# Fitting a Nanobody to a Streptomyces Recombinase Family Protein

A surface that mixes charged groups with exposed nonpolar ones poses a difficult chemical problem: a binder must cover the greasy side chains without leaving the nearby charges stripped of water and short of partners. Our target, a recombinase family protein from Streptomyces, offers such a site, built mostly from loops in which arginines and glutamates lie among leucines and aromatic rings.

Target sequence: MASTQQDSQPAVPVRAVLYVCCERSLLRPALGAERAEEEGRAFAAERDITILETVTDPYGQPDPARRSGWQRVRELAHLGDIGMVIVRWPPSIAPEMPHDLRRRETSKLKEHGVDVRYSWAPPVAAGRPR

Starting nanobody: EVQLVESGGGLVQAGGSLRLSCAASGFTFSYSTMGWYRQAPGKQRVVVASIEFDGSADYPDSVKGRFTISRDNAKNTVYLQMNSLKPEDTAVYYCAKAGGYGGTLTLHWGQGTQVTVSS

Predicted structure:
């Protein structure tokens, strides 16, 4: 008779902040933010990631350092409370232009051991298996 | 500089179909929320379709089921397929780009294309 399987010691769960900053939909202004939160929570649940806090900024300020919610994200990273920031996709942090603000912010987070993860990805092109 | 150029307008009989196109340049198209608005004579410009970067679409009840917005990121183009057209759909149709950086929704517009639906 086979004995019951013994699990290995579990890793410490990753603690994350879910950051939401989405462009307004033209008809329903909150739709993008609702989707981002829904997708971010699903992303975390699938990976056994604990979301400690959800932080939301209104869309419009291109520099994350000038957003109150992103300032909270930086504070959580500085305090050592999180190992991850979940955002829907790269423009939620900053536009691609100007001045590479996205890289600046992700590098600052990495200095505190905080990784950025994206909960949405564009569809894979047809005709290639993954 | 943001440029939006609408085309495909014209005269069509009630019950007919028309497809509008919007060629876009001067911005990262694949990141942008796009939409179609229309303005009838003497009326406010109003939204008739919205499409997000991920292809999610939304419509007011007045056109839902008859109009379909789509995007082709490879061609930097937004489309509006209009079916079962009615005389009340007669308007100038405008392509729009959302892109507010300042806490308010800022829209960029094309010059518009006339759609006329006759009985």

Every structure and every statement about binding here comes from computation rather than experiment. Residues are numbered sequentially along each chain, without an antibody numbering scheme. Mutations are always in the binder, and each round is compared with the template, the best design up to that point.

## CDR2 and CDR1

Round 1 makes Glu52Asn in CDR2, where the glutamate hydrogen-bonds to target Ser25. Predicted binding is weaker, and the template stays as it is. The mutant cannot be placed reliably on the target, so we can only infer that the glutamate's charge or reach matters.

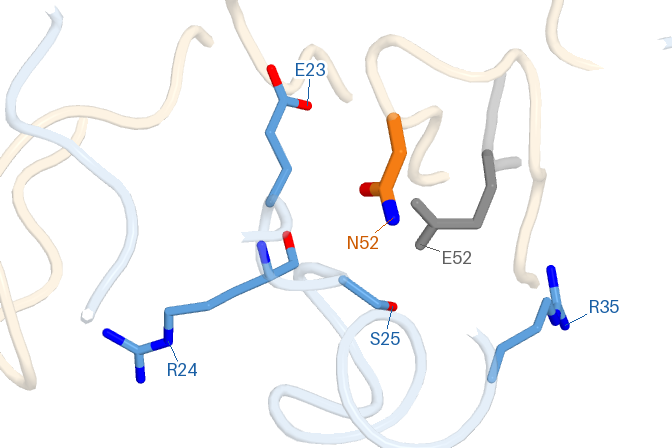
Glu52Asn near target Glu23, Arg24, Ser25 and Arg35, with the old side chain gray, the new one orange and target residues blue. In every panel, a dashed line is a polar contact in that particular model; the text counts only contacts that most of the models share.

Round 2 tests Tyr31Asp in CDR1, replacing a ring that lies against target Trp89, Pro91 and Glu96. The mutation is predicted to boost binding and enters the template. Asp31 keeps the contact with Trp89, while binder Glu52 gains a salt bridge to target Arg35 and binder Leu105 meets target Arg24. A smaller side chain here may let the nanobody settle more favorably elsewhere.

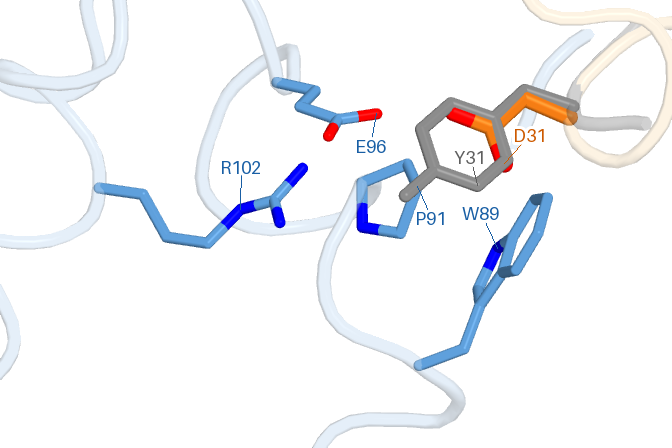
Tyr31Asp beside target Trp89, Pro91, Glu96 and Arg102.

## CDR3 beside target Tyr59

Round 3 introduces Gly100Tyr at a glycine that only grazes target Tyr59. Predicted binding weakens, so the glycine stays. The new ring contacts target Glu23, Arg24, Tyr59 and Gly60, and the residue hydrogen-bonds to the Arg24 backbone. However, binder Tyr101 loses Tyr59 and binder Leu105 loses Arg24, which suggests that the ring makes its contacts at its neighbors' expense.

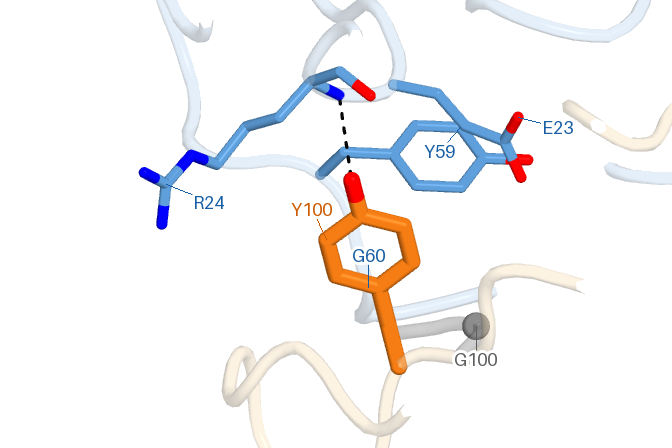
Gly100Tyr among target Glu23, Arg24, Tyr59 and Gly60, with the old binder laid onto the new pose.

## Around target Arg88, Trp89 and Trp120

Round 4 combines Asp54Trp + Ala98His. Binder Asp54 forms a salt bridge with target Arg88 and rests against Trp120, although it also lies near the like charge of target Glu39. Binder Ala98 brushes target Glu23 and Leu26. The pair is predicted to diminish binding greatly and is dropped. No dependable bound arrangement emerges, and the cause could be the lost salt bridge or added bulk at either position.

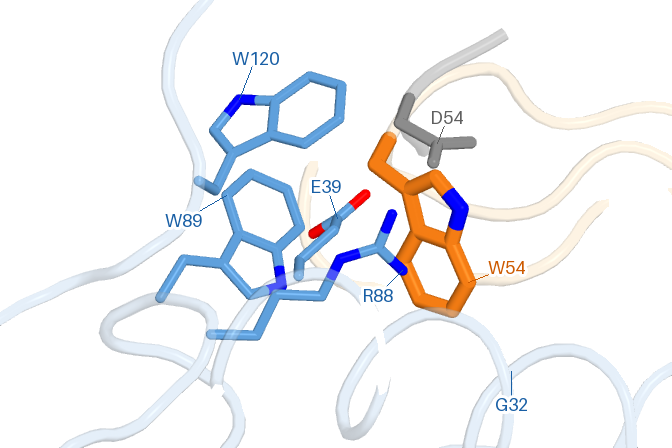
Asp54Trp with target Glu39, Arg88, Trp89 and Trp120.

Round 5 pairs Ser32Lys + Phe53Val. The serine makes only glancing contact with target Glu23, whereas the phenylalanine nestles against target Arg88, Trp89 and Trp120. Predicted binding is far weaker, and neither mutation is kept. The modelled complex is too uncertain to read, and this round alone cannot divide the blame.

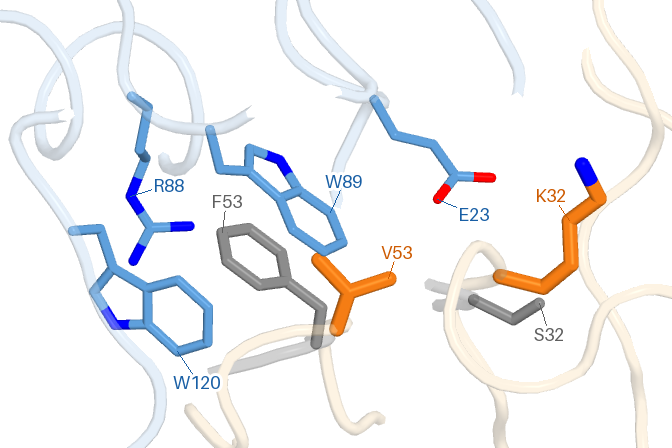
Ser32Lys + Phe53Val with target Glu23, Arg88, Trp89 and Trp120.

Round 6 makes Phe53Val alone, removing the ring from the same three target residues. Again predicted binding falls steeply, no trustworthy pose results, and the template is unchanged. This mutation is therefore enough for a large loss, though Ser32Lys remains untested by itself. A phenyl ring offers a broad face to tryptophans and to arginine's flat cationic group, and valine is probably too short to substitute.

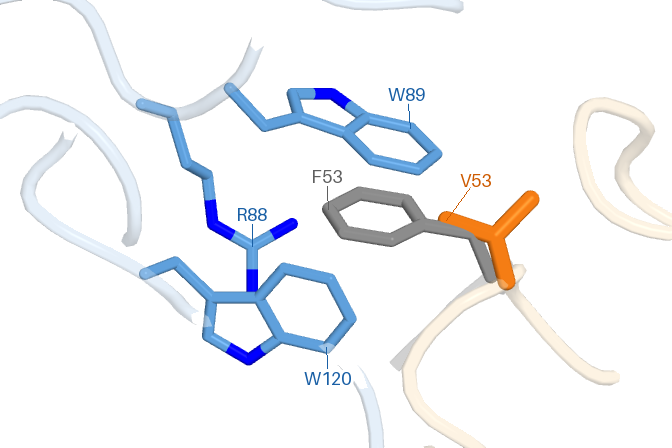
Phe53Val facing target Arg88, Trp89 and Trp120.

## The CDR3 and CDR1 loops

Round 7 applies Tyr101Ala to a ring that touches target Tyr59, Pro62 and Pro95. Predicted binding is essentially unchanged, and the template keeps its tyrosine. The alanine contacts target Gly60, while binder Leu105 loses target Arg24. Apparently an aromatic residue can look well engaged in a model and still contribute little overall.

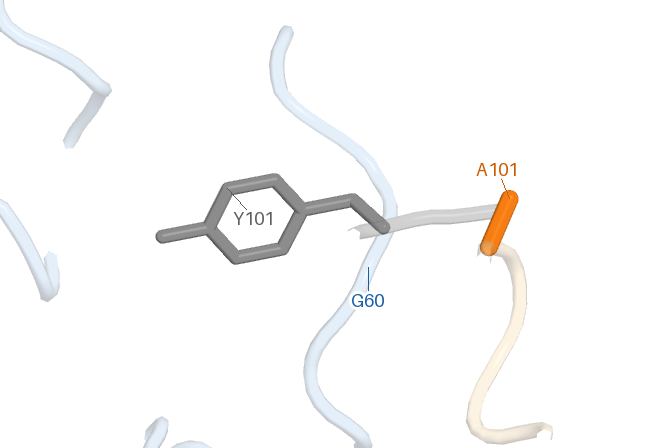
Tyr101Ala beside target Gly60, with the old binder laid onto the new pose.

Round 8 brings Asp31Trp + Gly103Phe. The aspartate leans on target Trp89, and the glycine just reaches target Gly60. Together they are predicted to diminish binding, and both are discarded. Trp31 recovers the original tyrosine's contacts with target Pro91 and Glu96, and Phe103 meets target Tyr59. Binder Glu52 now touches target Ser25 but loses its Arg35 salt bridge, and binder Leu105 leaves target Arg24. This reversal of round 2 fits a preference for a small residue at 31, although Phe103 may share responsibility.

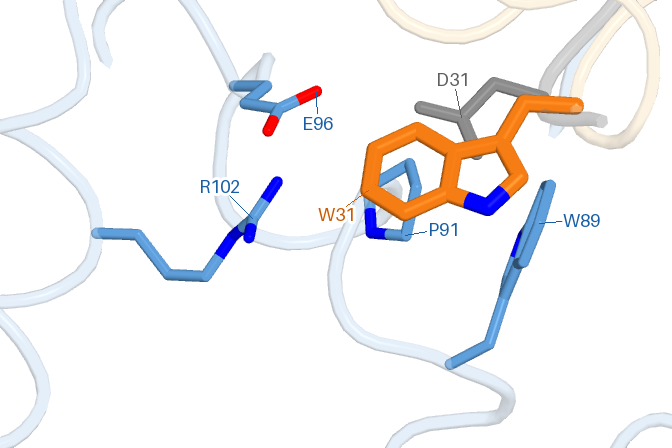
Asp31Trp near target Trp89, Pro91, Glu96 and Arg102.

## CDR2 opposite target Arg28 and Arg35

Round 9 makes Asp58Val, at an aspartate that lies against target Leu27 and forms a salt bridge with target Arg28. Predicted binding is much weaker, so the aspartate remains. There is no credible pose to inspect. Valine could in principle suit the leucine, but it cannot pair with arginine, making the lost charge a likely cause.

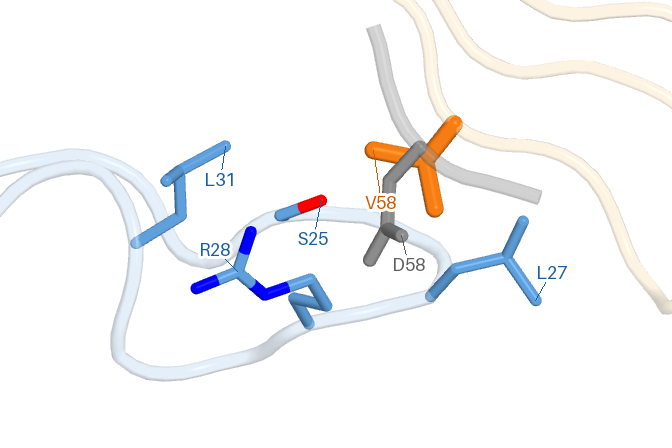
Asp58Val with target Ser25, Leu27, Arg28 and Leu31.

Round 10 tries Glu52His, where the glutamate now pairs with target Arg35. This is predicted to diminish binding sharply and is not adopted. As with asparagine, the nanobody finds no convincing placement. Both replacements lack a negative charge, which points to a need for the carboxylate.

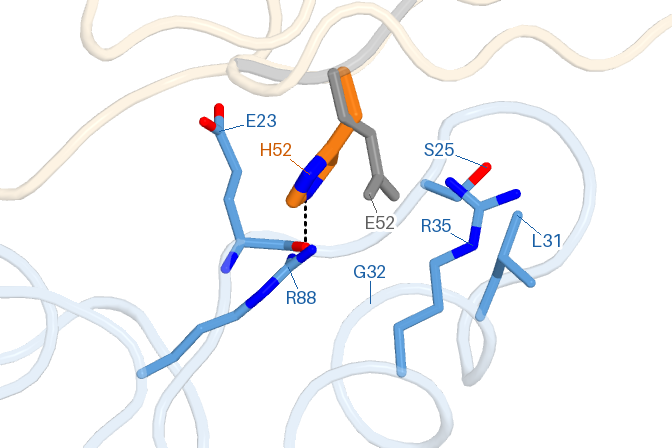
Glu52His near target Glu23, Ser25, Arg35 and Arg88.

## Along the target's Arg24 and Tyr59 loops

Round 11 tests Gly102Leu, at a glycine whose backbone hydrogen-bonds to that of target Gly60. Predicted binding holds about level, and the template is left alone. Binder Leu102 and Gly103 now bond to the backbone of target Tyr59, and binder Tyr101 bonds to target Gln61. These gains may be offset by losses, since Tyr101 leaves Tyr59 and binder Glu52 gives up its salt bridge to target Arg35.

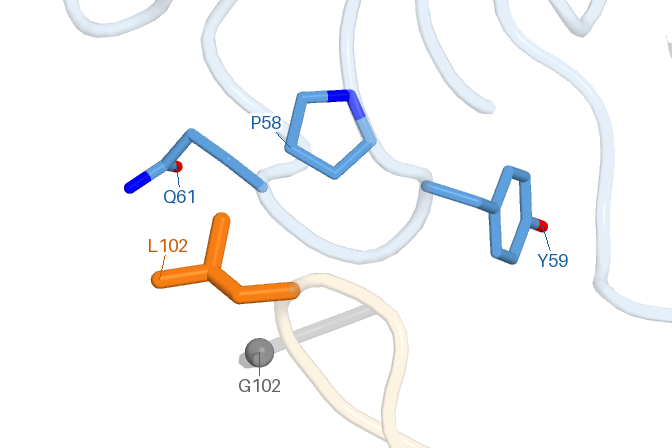
Gly102Leu near target Pro58, Tyr59 and Gln61, with the old binder laid onto the new pose.

Round 12 combines Gly100Asp + Leu107Val, at residues that lightly touch target Tyr59 and Leu26, respectively. Predicted binding is stronger, and both join the template. Asp100 contacts target Glu23, Arg24 and Tyr59, forming a salt bridge with Arg24 and a hydrogen bond to its backbone. Binder Ser50 and Gly103 gain hydrogen bonds to target Ser25 and Arg24, respectively, although Tyr101 and Leu105 lose the same contacts as in round 3. Val107 remains peripheral, so the aspartate looks the likelier contributor, but the pair is not separated.

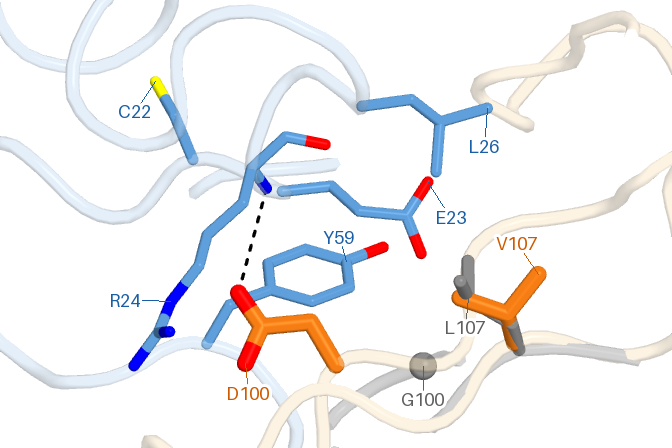
Gly100Asp + Leu107Val with target Glu23, Arg24, Leu26 and Tyr59, the old binder laid onto the new pose.

Round 13 makes Met34Tyr + Gly102His. The methionine skims target Leu26, and the glycine now shares a backbone hydrogen bond with target Tyr59. The combination is predicted to diminish binding and is set aside. His102 trades that bond for contact with target Gln61, while Tyr34 still hardly reaches Leu26. Binder Ser50 loses its packing on Leu26, and binder Glu52 exchanges target Arg35 for Ser25. Either mutation might cause these shifts.

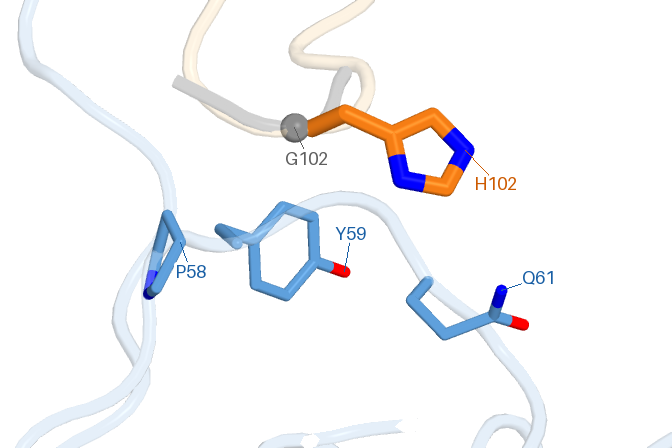
Gly102His beside target Pro58, Tyr59 and Gln61.

## Across CDR2 and CDR3

Round 14 introduces Gly55Ser at a CDR2 position with no consistent target contact. Predicted binding scarcely moves, and the glycine is retained. The serine finds no steady partner either, which probably explains the indifference.

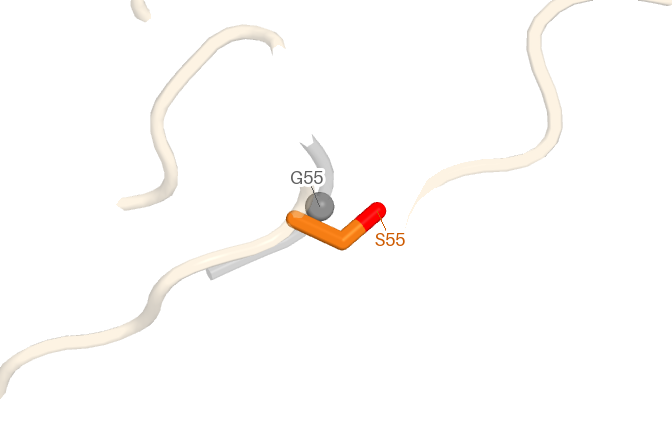
Gly55Ser, with no target residue close enough to be drawn.

Round 15 repeats Gly102Leu, now on the template carrying Asp100 and Val107, where the glycine bonds to the backbone of target Tyr59. This time the mutation is predicted to boost binding, and it is carried forward. Leu102 preserves that bond, unlike histidine, and adds contact with target Pro58. Binder Thr33 gains a hydrogen bond to the backbone of target Arg24 and binder Leu105 returns to that arginine, while binder Gly103 loses its bond there. Perhaps the loop is already positioned to accept leucine, whereas in round 11 it has to rearrange.

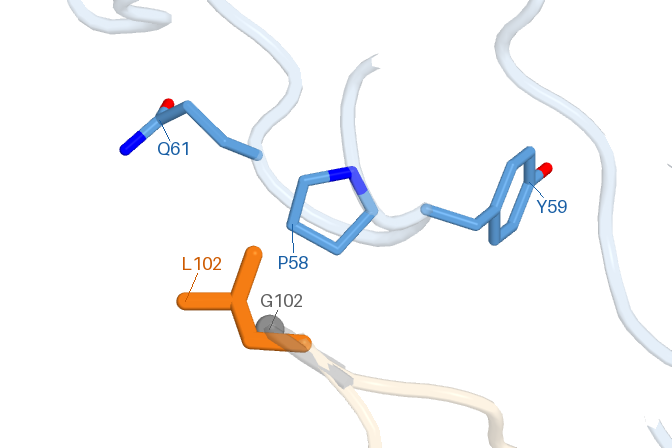
Gly102Leu beside target Pro58, Tyr59 and Gln61.

Round 16 pairs Phe53Glu + Gly103Val. The phenylalanine sits against target Arg88, Trp89 and Trp120, and the glycine grazes target Tyr59. Predicted binding is far weaker, and the pair is rejected. No reliable complex forms in the model. Val103 may contribute, but the result agrees with round 6 and suggests that a possible charge partner for Arg88 cannot replace the ring.

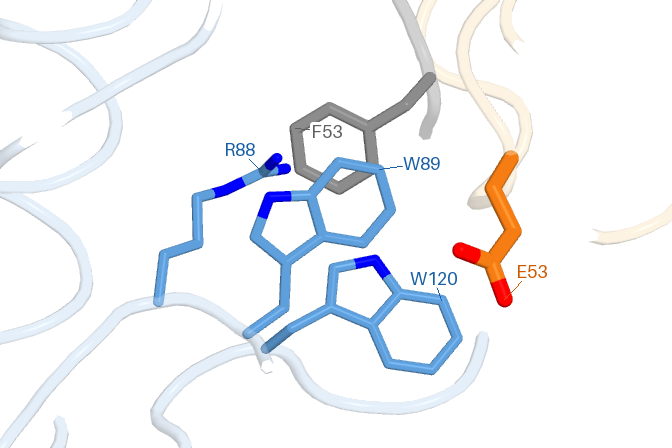
Phe53Glu facing target Arg88, Trp89 and Trp120.

Round 17 tests Asp100Tyr. In this template the aspartate contacts target Glu23, Arg24 and Tyr59 and bonds to the Arg24 backbone, without its earlier salt bridge. The mutation is predicted to diminish binding severely, so Asp100 stays. Tyrosine reproduces those contacts, but binder Thr33 swaps its Arg24 bond for packing on target Leu26, binder Ser50 loses its bond to target Ser25, and binder Asp58 leaves target Leu31. As in round 3, bulk here seems to disturb other contacts.

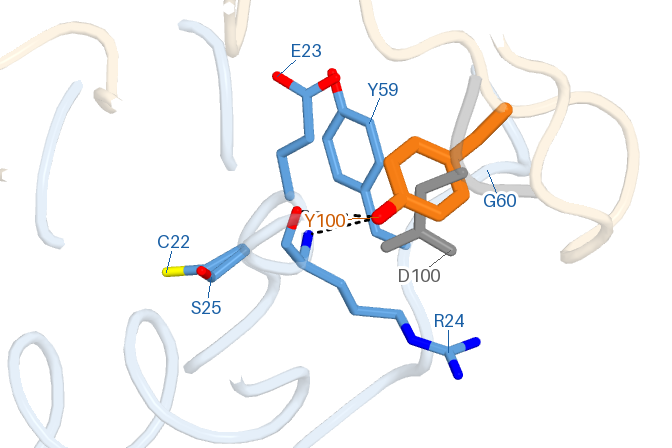
Asp100Tyr among target Glu23, Arg24, Ser25, Tyr59 and Gly60.

Round 18 makes Asp100Trp at the same aspartate, between target Glu23, Arg24 and Tyr59. Predicted binding is again much weaker, and the template stands. Tryptophan keeps the local contacts, yet Thr33 makes the same swap, binder Leu102 loses target Pro58, and binder Leu105 loses target Arg24. Excess size, perhaps with the loss of negative charge near that arginine, is the likely reason.

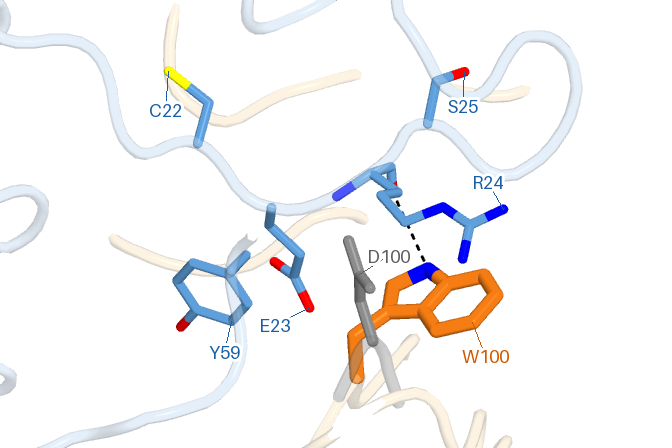
Asp100Trp among target Glu23, Arg24, Ser25 and Tyr59.

## The whole interface

The best design carries Tyr31Asp + Gly100Asp + Gly102Leu + Leu107Val. Its predicted binding is far stronger than that of the starting nanobody, though confidence in the modelled interface is only moderate.

Final sequence: EVQLVESGGGLVQAGGSLRLSCAASGFTFSDSTMGWYRQAPGKQRVVVASIEFDGSADYPDSVKGRFTISRDNAKNTVYLQMNSLKPEDTAVYYCAKAGDYLGTLTVHWGQGTQVTVSS

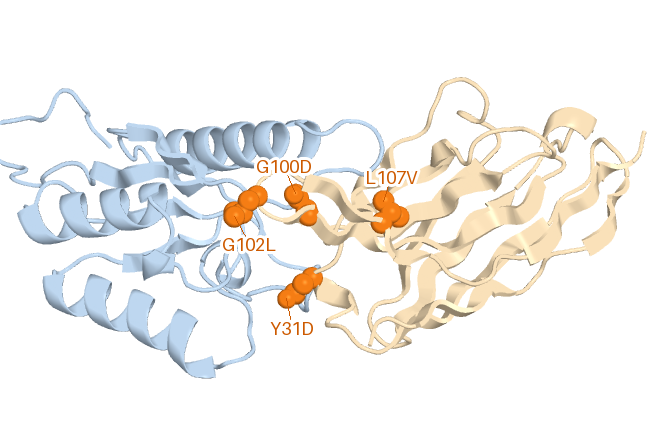
The final complex, with the target pale blue, the binder pale orange and side chains that differ from the start as orange spheres.

The predictions favor a binder whose CDR2 sets an aromatic ring among acidic side chains. Phe53 lies against target Arg88, Trp89 and Trp120, while binder Glu52 and Asp58 pair with target Arg35 and Arg28. Binder Asp54 pairs with Arg88 and probably helps too, although it is never mutated alone. Binder Thr33 and Ser50, both untested, add hydrogen bonds to the target loop from Glu23 to Leu26.

Around this core, the models prefer a small acidic residue at binder positions 31 and 100 and, once Asp100 and Val107 are present, a leucine at 102 that keeps the backbone bond to target Tyr59. Positions 55 and 101 tolerate the replacements tried. The predictions argue against removing the CDR2 ring or its neighboring charges, and against large aromatics at 100 and probably 31, where local contacts appear to come at a cost to the rest of the interface.